# Reshaping a minibinder against a Caloramator australicus endonuclease-like protein

A binder at this site has to cover greasy side chains while satisfying the polar groups around them: the backbone of a strand and a loop carrying asparagine and lysine. The target is a PD-(D/E)XK endonuclease-like domain-containing protein from Caloramator australicus, possibly one domain of it, and the binder has 79 residues. All structures and binding effects here are computed estimates that would need confirming by experiment.

Target: MLPKEWQTADSLMQLLKRHWVSDGYKNSKIEENFLKRAQNMLLNYCSERRDMGNIILCEEFLKQDINKNLILLGKIDKLYLNENGILEVLDYKAGYTALSKEEFENNIQLPIYALLTKYRFNKLPKVISYYYLVPNQKISIELTKTILENGIYNLKKVINEILSEKDFPYNSSNNCKNSCEYYNLCEAFNVKAN

Starting binder: MRYAKFEILPDRDEDEPRRVRFYFFDEEGRLAEVANVVLPPDVRVSDLTPEDFEEMARELAAGRRPRGVRDVRAYEVEA

Folding the sequences together gives this model.
């Protein structure tokens, strides 16, 4: 008889196969290899989950108007009460972890998600995390006032650099990218295949 | 000021019961409780009225299981 965790794994395997996208693969053998890797990551995740808890949001798109020229936007993979009852925001990554403590502390994405949580629920998460699915490792830090302020400062710095450029990249292709450039920071966080 | 909002969760499977998540806020506007409701498999969300959801929220806020739901899972969000 299968453990409860393995019964959940069967459900997730069914969802994986249902939602699998074949586009972008050169041939069926290459696709089959990537599908097997995805299945193995899912099995490892289900056998030893590091994100157990009570879900508040899952794959939720949050938006907050800051002023007439600025909208904060982000897709939160998971906001939950972890096993210690602590509010945690978590983002899944398909790749291997490479973030040093300094890189994590200078992160922009997770502090933005924390702000969106504050706007939506009038509560800040106390923990921010990346969950790297390939190694099945979750890396967490406490969201201190300093880390939140650094994230906001780094975001403002990027915004100011974009607004000071003579030629915005969107002028040649897409006109919505200027007011949407700040959710384009979320594209760097949404590198799904990589 | 205490109020509630809800979200109808997407179906994972045609045969799975539809889930509704309620968010309860305290007088300071902070999230204080989350309640997940599982509807019976024969209940269609499209047949529920706004008044039905309001009644569910009132029952959940009072700590009771709303009439006609299959399961309730609730948890407090500490300050």
């Amino acid at each position: 008889m299968l453990p409860k965790e393995w019964q959940t794994a069967d459900s997730l395997m069914q969802l994986l196969k249902r939602h699998w996208v074949s586009d972008g693969y050169k041939n069926s053998k290459i696709e089959e290899n990537f599908l097997k890797r995805a299945q193995n990551m899912l099995l490892n995740y289900c056998s030893e989950r590091r994100d157990m808890g009570n879900i508040i949001l899952c794959e939720e798109f949050l938006k907050q108007d800051i002023n007439k020229n600025l909208i904060l936007l982000g897709k939160i993979d998971k906001l939950y009460l972890n096993e210690n009852g602590i509010l945690e925001v978590l983002d899944y990554k398909a790749g291997y972890t490479a973030l040093s403590k300094e890189e994590f502390e200078n992160n922009i994405q997770l502090p933005i998600y924390a702000l969106l949580t504050k706007y939506r629920f009038n509560k800040l998460p106390k923990v921010i995390s990346y969950y790297y699915l390939v190694p099945n490792q979750k890396i967490s830090i406490e969201l201190t006032k300093t880390i939140l302020e650094n994230g906001i400062y780094n975001l403002k710095k990027v915004i100011n650099e974009i607004l000071s450029e003579k030629d915005f990249p969107y002028n040649s292709s897409n006109n919505c990218k200027n007011s949407c450039e700040y959710y384009n920071l979320c594209e760097a966080f949404n590198v799904k295949a990589n | 000021m205490r109020y509630a909002k809800f979200e109808i969760l997407p179906d994972r499977d045609e045969d799975e019961p539809r889930r509704v998540r309620f968010y309860f806020f305290d007088e300071e506007g902070r999230l204080a409780e989350v309640a997940n409701v599982v509807l019976p498999p024969d209940v269609r969300v499209s047949d529920l009225t706004p008044e039905d959801f309001e009644e569910m929220a009132r029952e959940l806020a009072a700590g009771r299981r709303p009439r006609g739901v299959r399961d309730v899972r609730a948890y407090e969000v500490e300050a």

Each variant is made from, and compared with, the parent, the best design so far. Residues are the binder's unless marked as the target's.

## Phenylalanine in place of Glu7 and Asp13, aspartate in place of Glu27, arginine in place of Glu78

Glu7, on the first strand, sits near the like charge of target Glu60. Among the loop residues, Asp13 forms a salt bridge with target Arg18, Glu27 makes no lasting contact, and the backbone of Glu78 hydrogen-bonds to target Lys123.

This variant's predicted binding is far weaker than the parent's. It cannot be placed reliably on the target, and no single swap can be blamed.

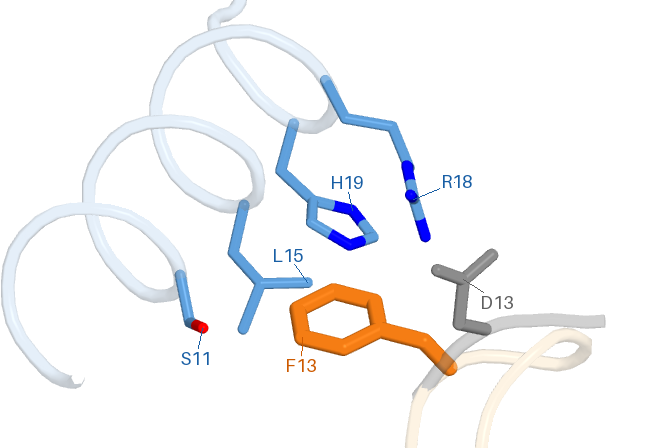
Phenylalanine in place of Asp13, overlaid on the parent's pose near target Leu15, Arg18 and His19, with the old side chain gray, the new one orange and target residues blue. Dashes in these pictures mark polar contacts in a single prediction; the text goes by what most predictions agree on, which may be fewer bonds.

## Leucine in place of Arg21, aspartate in place of Gly29

Arg21, on the second strand, lies against target Ile56 and hydrogen-bonds to its backbone. Gly29, in a loop, grazes target Phe121 and Asn122.

Here the swaps lower predicted binding sharply, and no dependable complex emerges. Leucine's side chain cannot donate a hydrogen bond and aspartate may strain a glycine loop, so either could be responsible.

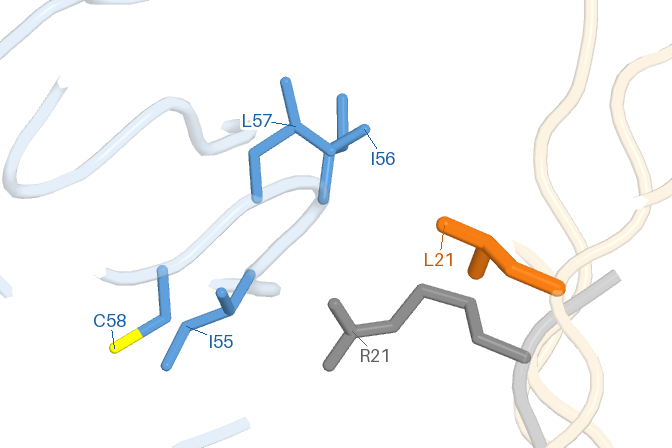
Leucine in place of Arg21, with target Ile55 through Cys58.

## Aspartate in place of Ala79

Ala79, the last residue, only brushes target Lys123.

Predicted binding after this swap is stronger. Asp79 forms a salt bridge with that lysine, and Arg73 gains a hydrogen bond to target Asn54. Giving the positive charge a partner probably explains the gain, and this variant becomes the parent.

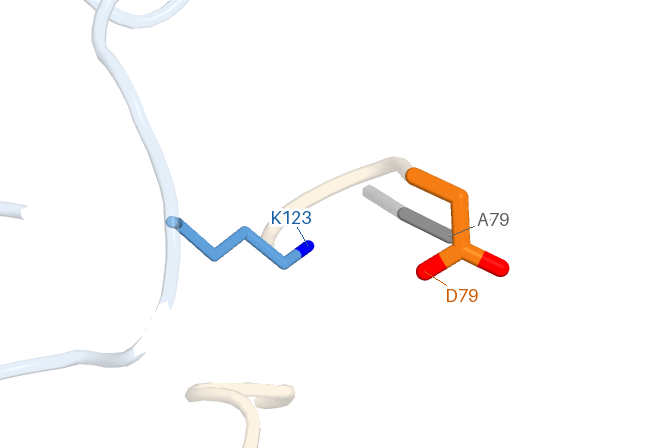
Aspartate in place of Ala79, with target Lys123.

## Threonine in place of Phe25, lysine in place of Arg30

Phe25, on the second strand, rests on target Phe121. Arg30 lies in a loop along target Asn122 and Lys123.

The pair yields a binder expected to grip much less firmly, with no trustworthy placement. Lysine keeps the charge, so I suspect the lost aromatic ring, though neither swap is tested alone.

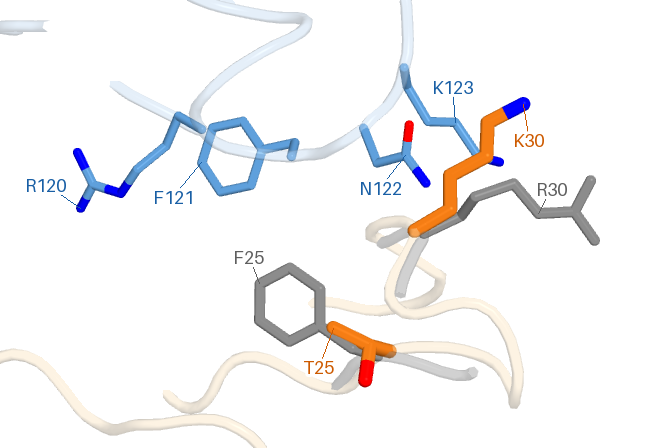
Threonine in place of Phe25 and lysine in place of Arg30, overlaid on the parent's pose near target Phe121, Asn122 and Lys123.

## Arginine in place of Glu7, glutamine in place of Arg12 and Leu31, histidine in place of Tyr23

Glu7 and the loop residue Arg12 sit near like charges, target Glu60 and Arg18 respectively. Tyr23, on the second strand, touches target Phe121 and hydrogen-bonds to the backbone of target Ile56. Leu31, in a loop, covers both those side chains, and its backbone bonds to target Phe121 and Lys123.

These swaps seem to hurt predicted binding badly. The binding mode becomes uncertain, plausibly because the greasy patch now meets more polar partners.

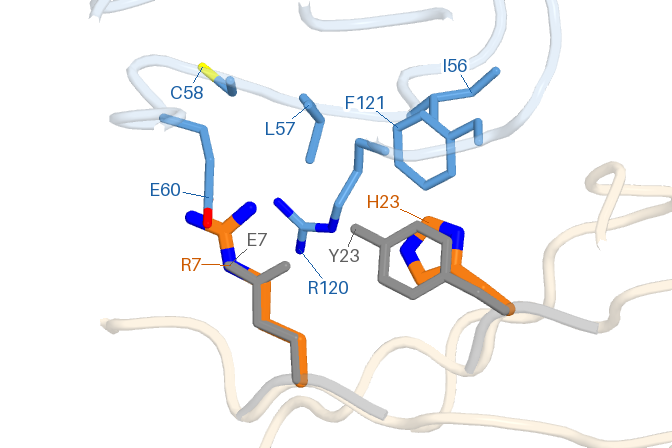
Arginine in place of Glu7 and histidine in place of Tyr23, overlaid on the parent's pose near target Ile56, Glu60 and Phe121.

## Arginine in place of Glu7, phenylalanine in place of Glu28, leucine in place of Arg30, lysine in place of Asp79

Glu7 neighbors target Glu60, and the loop backbone at Glu28 bonds to target Asn122. Arg30 lies along target Asn122 and Lys123, and Asp79 pairs with that lysine.

Once these swaps are introduced, the modelled interaction weakens greatly and has no clear geometry. Turning a salt bridge into a pair of like charges is one possible cause.

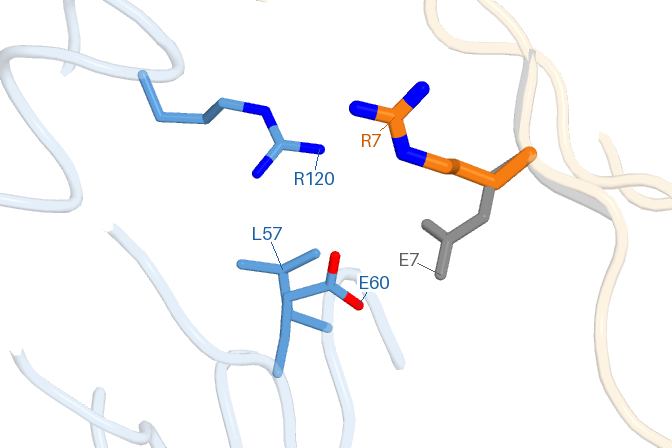
Arginine in place of Glu7, overlaid on the parent's pose near target Leu57, Glu60 and Arg120.

## Glutamine in place of Glu7 and Arg73, arginine in place of Tyr23, lysine in place of Arg30

Glu7 is near target Glu60, Tyr23 spans target Ile56 and Phe121, and Arg30 lines target Asn122 and Lys123. Arg73, on the fourth strand, hydrogen-bonds to target Asn54.

This variant's computed binding falls far below the parent's, with no credible pose. Arginine may suit the greasy patch poorly, but the other swaps cloud that reading.

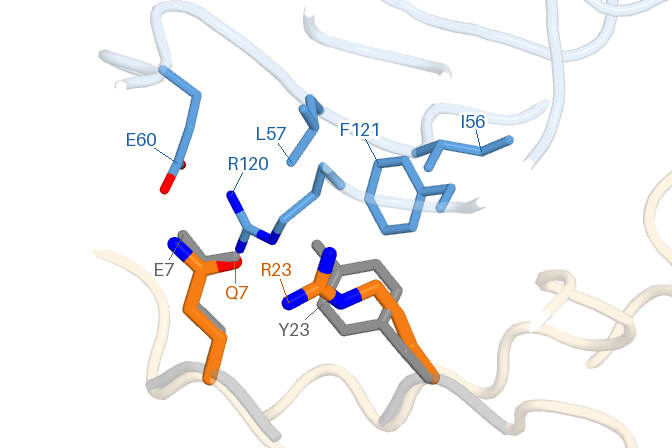
Arginine in place of Tyr23 and glutamine in place of Glu7, overlaid on the parent's pose near target Ile56, Glu60 and Phe121.

## Alanine in place of Leu31

Leu31 covers target Ile56 and Phe121, with backbone bonds to target Phe121 and Lys123.

Here one swap lowers predicted binding drastically, and the binder finds no settled position. Alanine could make the same backbone bonds, so leucine's hydrophobic bulk is probably what matters.

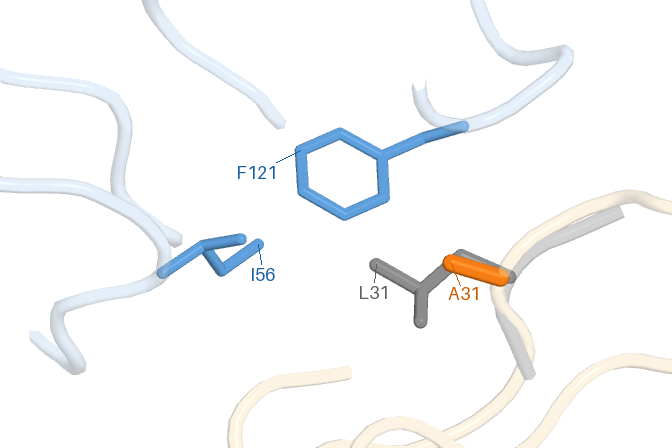
Alanine in place of Leu31, overlaid on the parent's pose near target Ile56 and Phe121.

## Asparagine in place of Glu7, leucine in place of Arg21, tyrosine in place of Glu28, glutamate in place of Leu31

Glu7 lies near target Glu60, Arg21 bonds to the backbone of target Ile56, and Glu28's backbone bonds to target Asn122. Leu31 covers target Ile56 and Phe121.

Predicted binding after these swaps is much weaker, and the placement is unreliable. Burying a carboxylate at position 31 would be costly, though it is not tested separately.

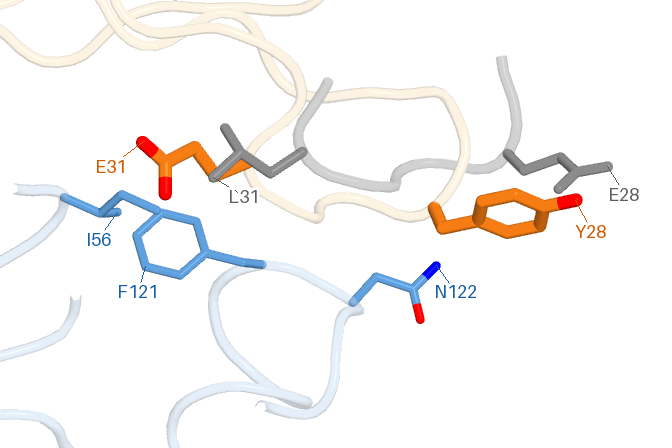
Tyrosine in place of Glu28 and glutamate in place of Leu31, overlaid on the parent's pose near target Ile56, Phe121 and Asn122.

## Serine in place of Arg30, arginine in place of Glu76

Arg30 lies along target Asn122 and Lys123. Glu76, on the fourth strand, skims target Leu81.

The pair yields a binder predicted to grip more firmly, and it becomes the parent. Ser30 hydrogen-bonds to target Asn122, including its backbone, while Arg76 still only skims the leucine. Leu31 loses its backbone bond to target Lys123. A small hydroxyl may suit this loop better than a long cation, but the swaps share the credit.

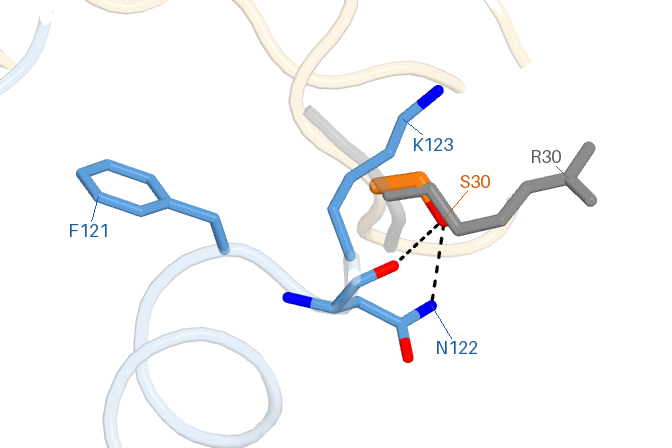
Serine in place of Arg30, with target Phe121, Asn122 and Lys123.

## Phenylalanine in place of Glu7

Glu7 still sits close to the negative charge of target Glu60.

This swap seems to hurt predicted binding severely, leaving no convincing complex. Removing a repulsion might be expected to help, so the contacts do not explain the result.

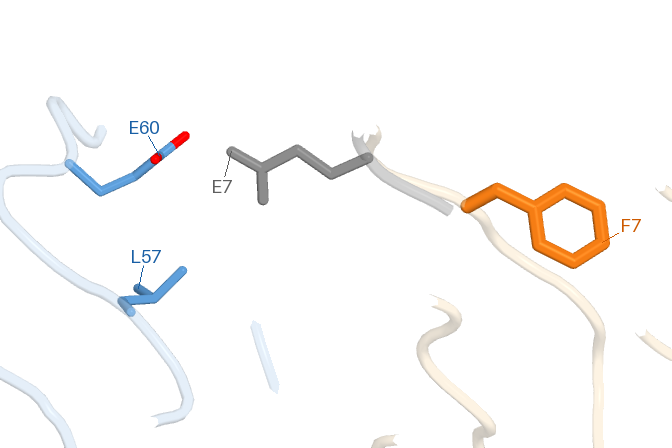
Phenylalanine in place of Glu7, overlaid on the parent's pose near target Leu57 and Glu60.

## Aspartate in place of Glu7 and Pro40, glutamine in place of Tyr75, proline in place of Glu78

Glu7 is near target Glu60, and Pro40, in a loop, has no regular partner. Tyr75, on the fourth strand, leans on target Asn54 and Ile55 and bonds to the latter's backbone. Glu78's backbone bonds to target Lys123.

Once these swaps are introduced, the predicted interaction strengthens, and all four carry forward. Neither aspartate keeps a lasting contact, Gln75 settles against target Asn54 and Leu81, and Pro78 retains the backbone bond. Arg21 now touches target Ile55 and bonds to its backbone, and Leu31 regains its bond to target Lys123. Glu28 and Arg73 give up their earlier hydrogen bonds.

The shorter acid at position 7 may ease repulsion, and proline may stiffen the tail, but no swap is isolated.

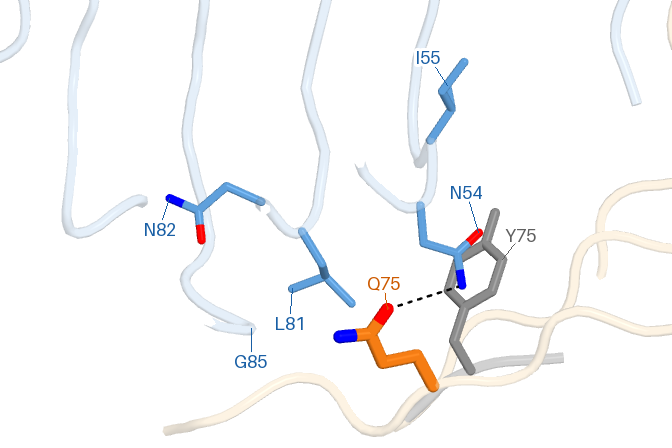
Glutamine in place of Tyr75, with target Asn54, Ile55 and Leu81.

## Glutamate in place of Asp13, glutamine in place of Arg21, histidine in place of Arg73, methionine in place of Arg76

In this parent Asp13 has no lasting contact, and Arg76 skims target Leu81. Arg21 lies on target Ile55 and Ile56, bonding to both backbones. Arg73 bonds to the backbone of target Gly53 and, through its own backbone, to target Asn54.

This variant's predicted binding is far weaker than the parent's. Gln21 loses the bond to target Ile56, His73 merely grazes target Asn54, and Asn36 lets go of target Ile55. Glu13 and Met76 make only glancing contacts. A thinner hydrogen-bond network along the target strand is the likely cost.

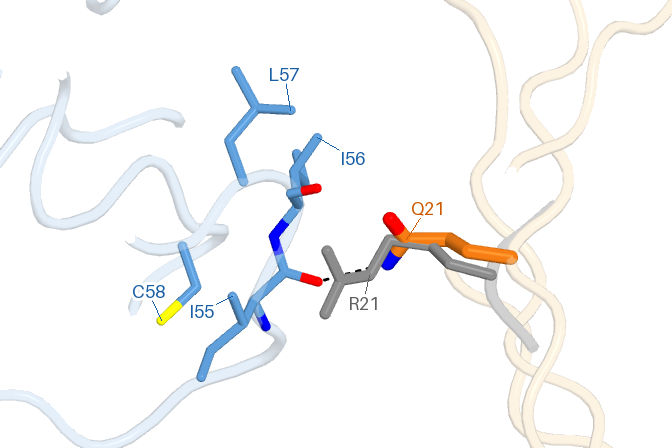
Glutamine in place of Arg21, with target Ile55 through Cys58.

## Tyrosine in place of Ala74

Ala74, on the fourth strand, just reaches target Asn54.

Here the swap lowers predicted binding steeply. Tyr74 finds no lasting partner, Arg21 loses its hold on target Ile55, and Ser30 no longer nestles against target Asn122. Asp7 gains a salt bridge with target Arg120 but nears target Glu60. The bulky ring probably shifts how the binder sits.

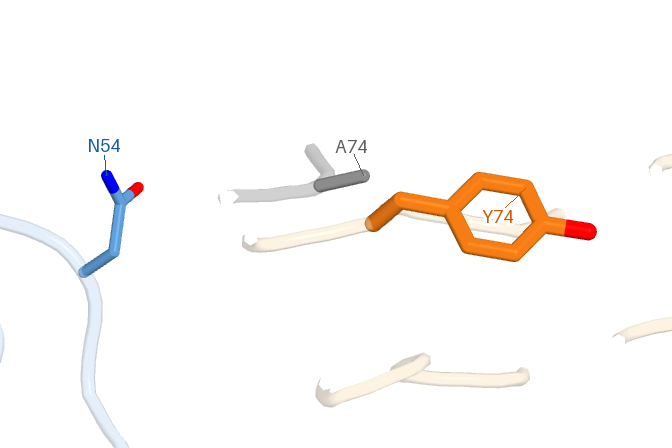
Tyrosine in place of Ala74, with target Asn54.

## Glutamate in place of Ser30, tyrosine in place of Arg76

Ser30 touches and hydrogen-bonds to target Asn122, while Arg76 skims target Leu81.

Predicted binding after these swaps is weaker. Glu30 lies along target Asn122 and forms a salt bridge with target Lys123, but serine's hydrogen bond is gone. Tyr76 adds no real contact. Since that lysine already pairs with Asp79, another acid may offer little.

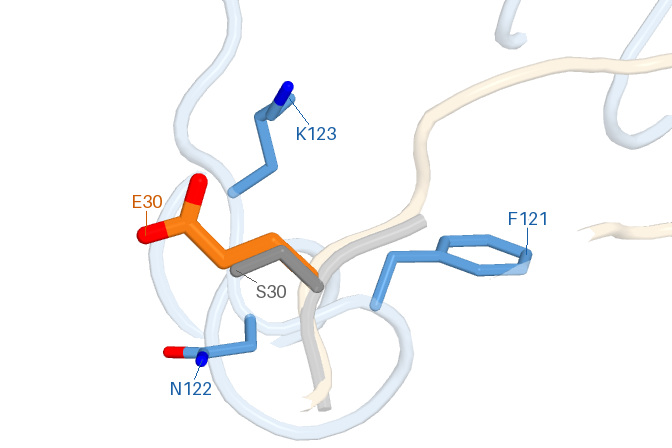
Glutamate in place of Ser30, with target Phe121, Asn122 and Lys123.

## Isoleucine in place of Pro10, phenylalanine in place of Asp13, arginine in place of Ser30, leucine in place of Asp79

The loop residues Pro10 and Asp13 have no regular partners. Ser30 bonds to target Asn122, and Asp79 pairs with target Lys123.

The set yields a binder expected to grip far less firmly. Ile10 stays unengaged, Phe13 meets target Leu15 and His19, Arg30 lies along target Asn122 and Lys123, and Leu79 only brushes target Lys123 and Lys126. The lost hydrogen bond and salt bridge probably outweigh the new hydrophobic contact.

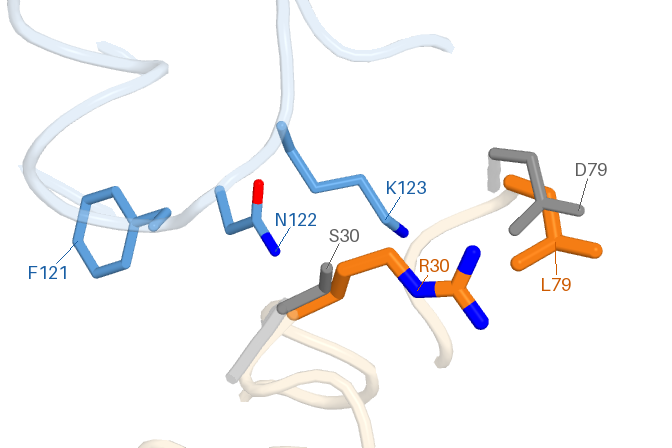
Arginine in place of Ser30 and leucine in place of Asp79, with target Phe121, Asn122 and Lys123.

## Glutamine in place of Arg19, arginine in place of Asn36, leucine in place of Ala74, tyrosine in place of Arg76

Asn36, on the third strand, hydrogen-bonds to target Asn54 and the backbone of target Ile55. Arg19 (second strand), Ala74 and Arg76 graze target Pro3, Asn54 and Leu81 respectively.

These swaps seem to hurt predicted binding greatly. Gln19, Arg36 and Leu74 hold no lasting contacts, Tyr76 stays marginal, and Arg73 loses its backbone bond to target Asn54. Losing the compact amide at 36 and adding bulk at 74 could both contribute.

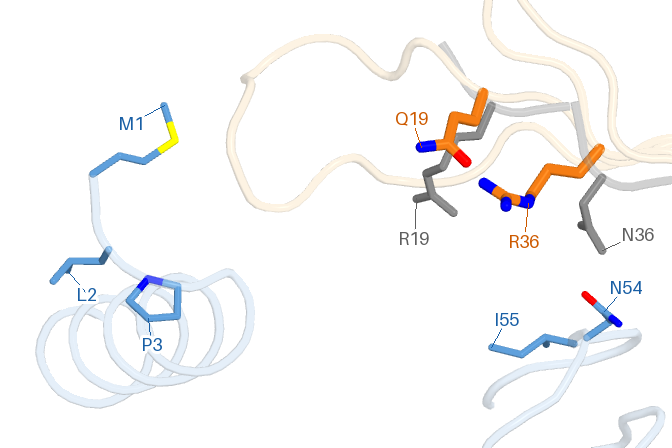
Arginine in place of Asn36 and glutamine in place of Arg19, with target Pro3, Asn54 and Ile55.

## The design carried forward

The best design carries Asp7, Ser30, Asp40, Gln75, Arg76, Pro78 and Asp79. It is predicted to bind far better than the starting design, through a confidently modelled interface.

Final binder: MRYAKFDILPDRDEDEPRRVRFYFFDEEGSLAEVANVVLDPDVRVSDLTPEDFEEMARELAAGRRPRGVRDVRAQRVPD

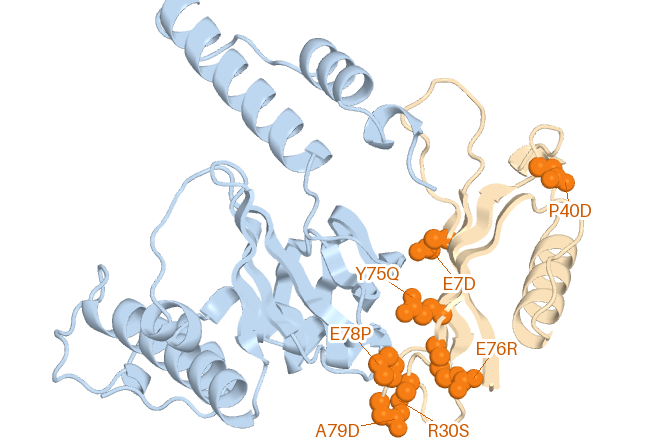
The final complex, with the target pale blue, the binder pale orange and side chains that differ from the start as orange spheres.

## What the predictions favor

The predictions favor hydrophobic cover for target Ile56 and Phe121, supplied by Tyr23, Phe25, Leu31 and Val34, with the clearest evidence for leucine at 31. Along target Gly53 to Ile56, they favor hydrogen bonding from Arg21, Tyr23, Asn36 and Arg73, with Gln75 and Val77 resting on target Leu81.

At the target's loop, they favor a small hydroxyl at 30 for Asn122 and an acid at 79 for Lys123, which also bonds to the binder's backbone at 31, 77 and 78. Support for Asp79 comes from a single swap, and support for Ser30 only from combined ones.

Avoid small or polar residues at 31, bulk at 74 and phenylalanine at 7, where only acids appear in the favored designs. Be wary, too, of giving up an existing hydrogen bond for a new salt bridge or greasy contact.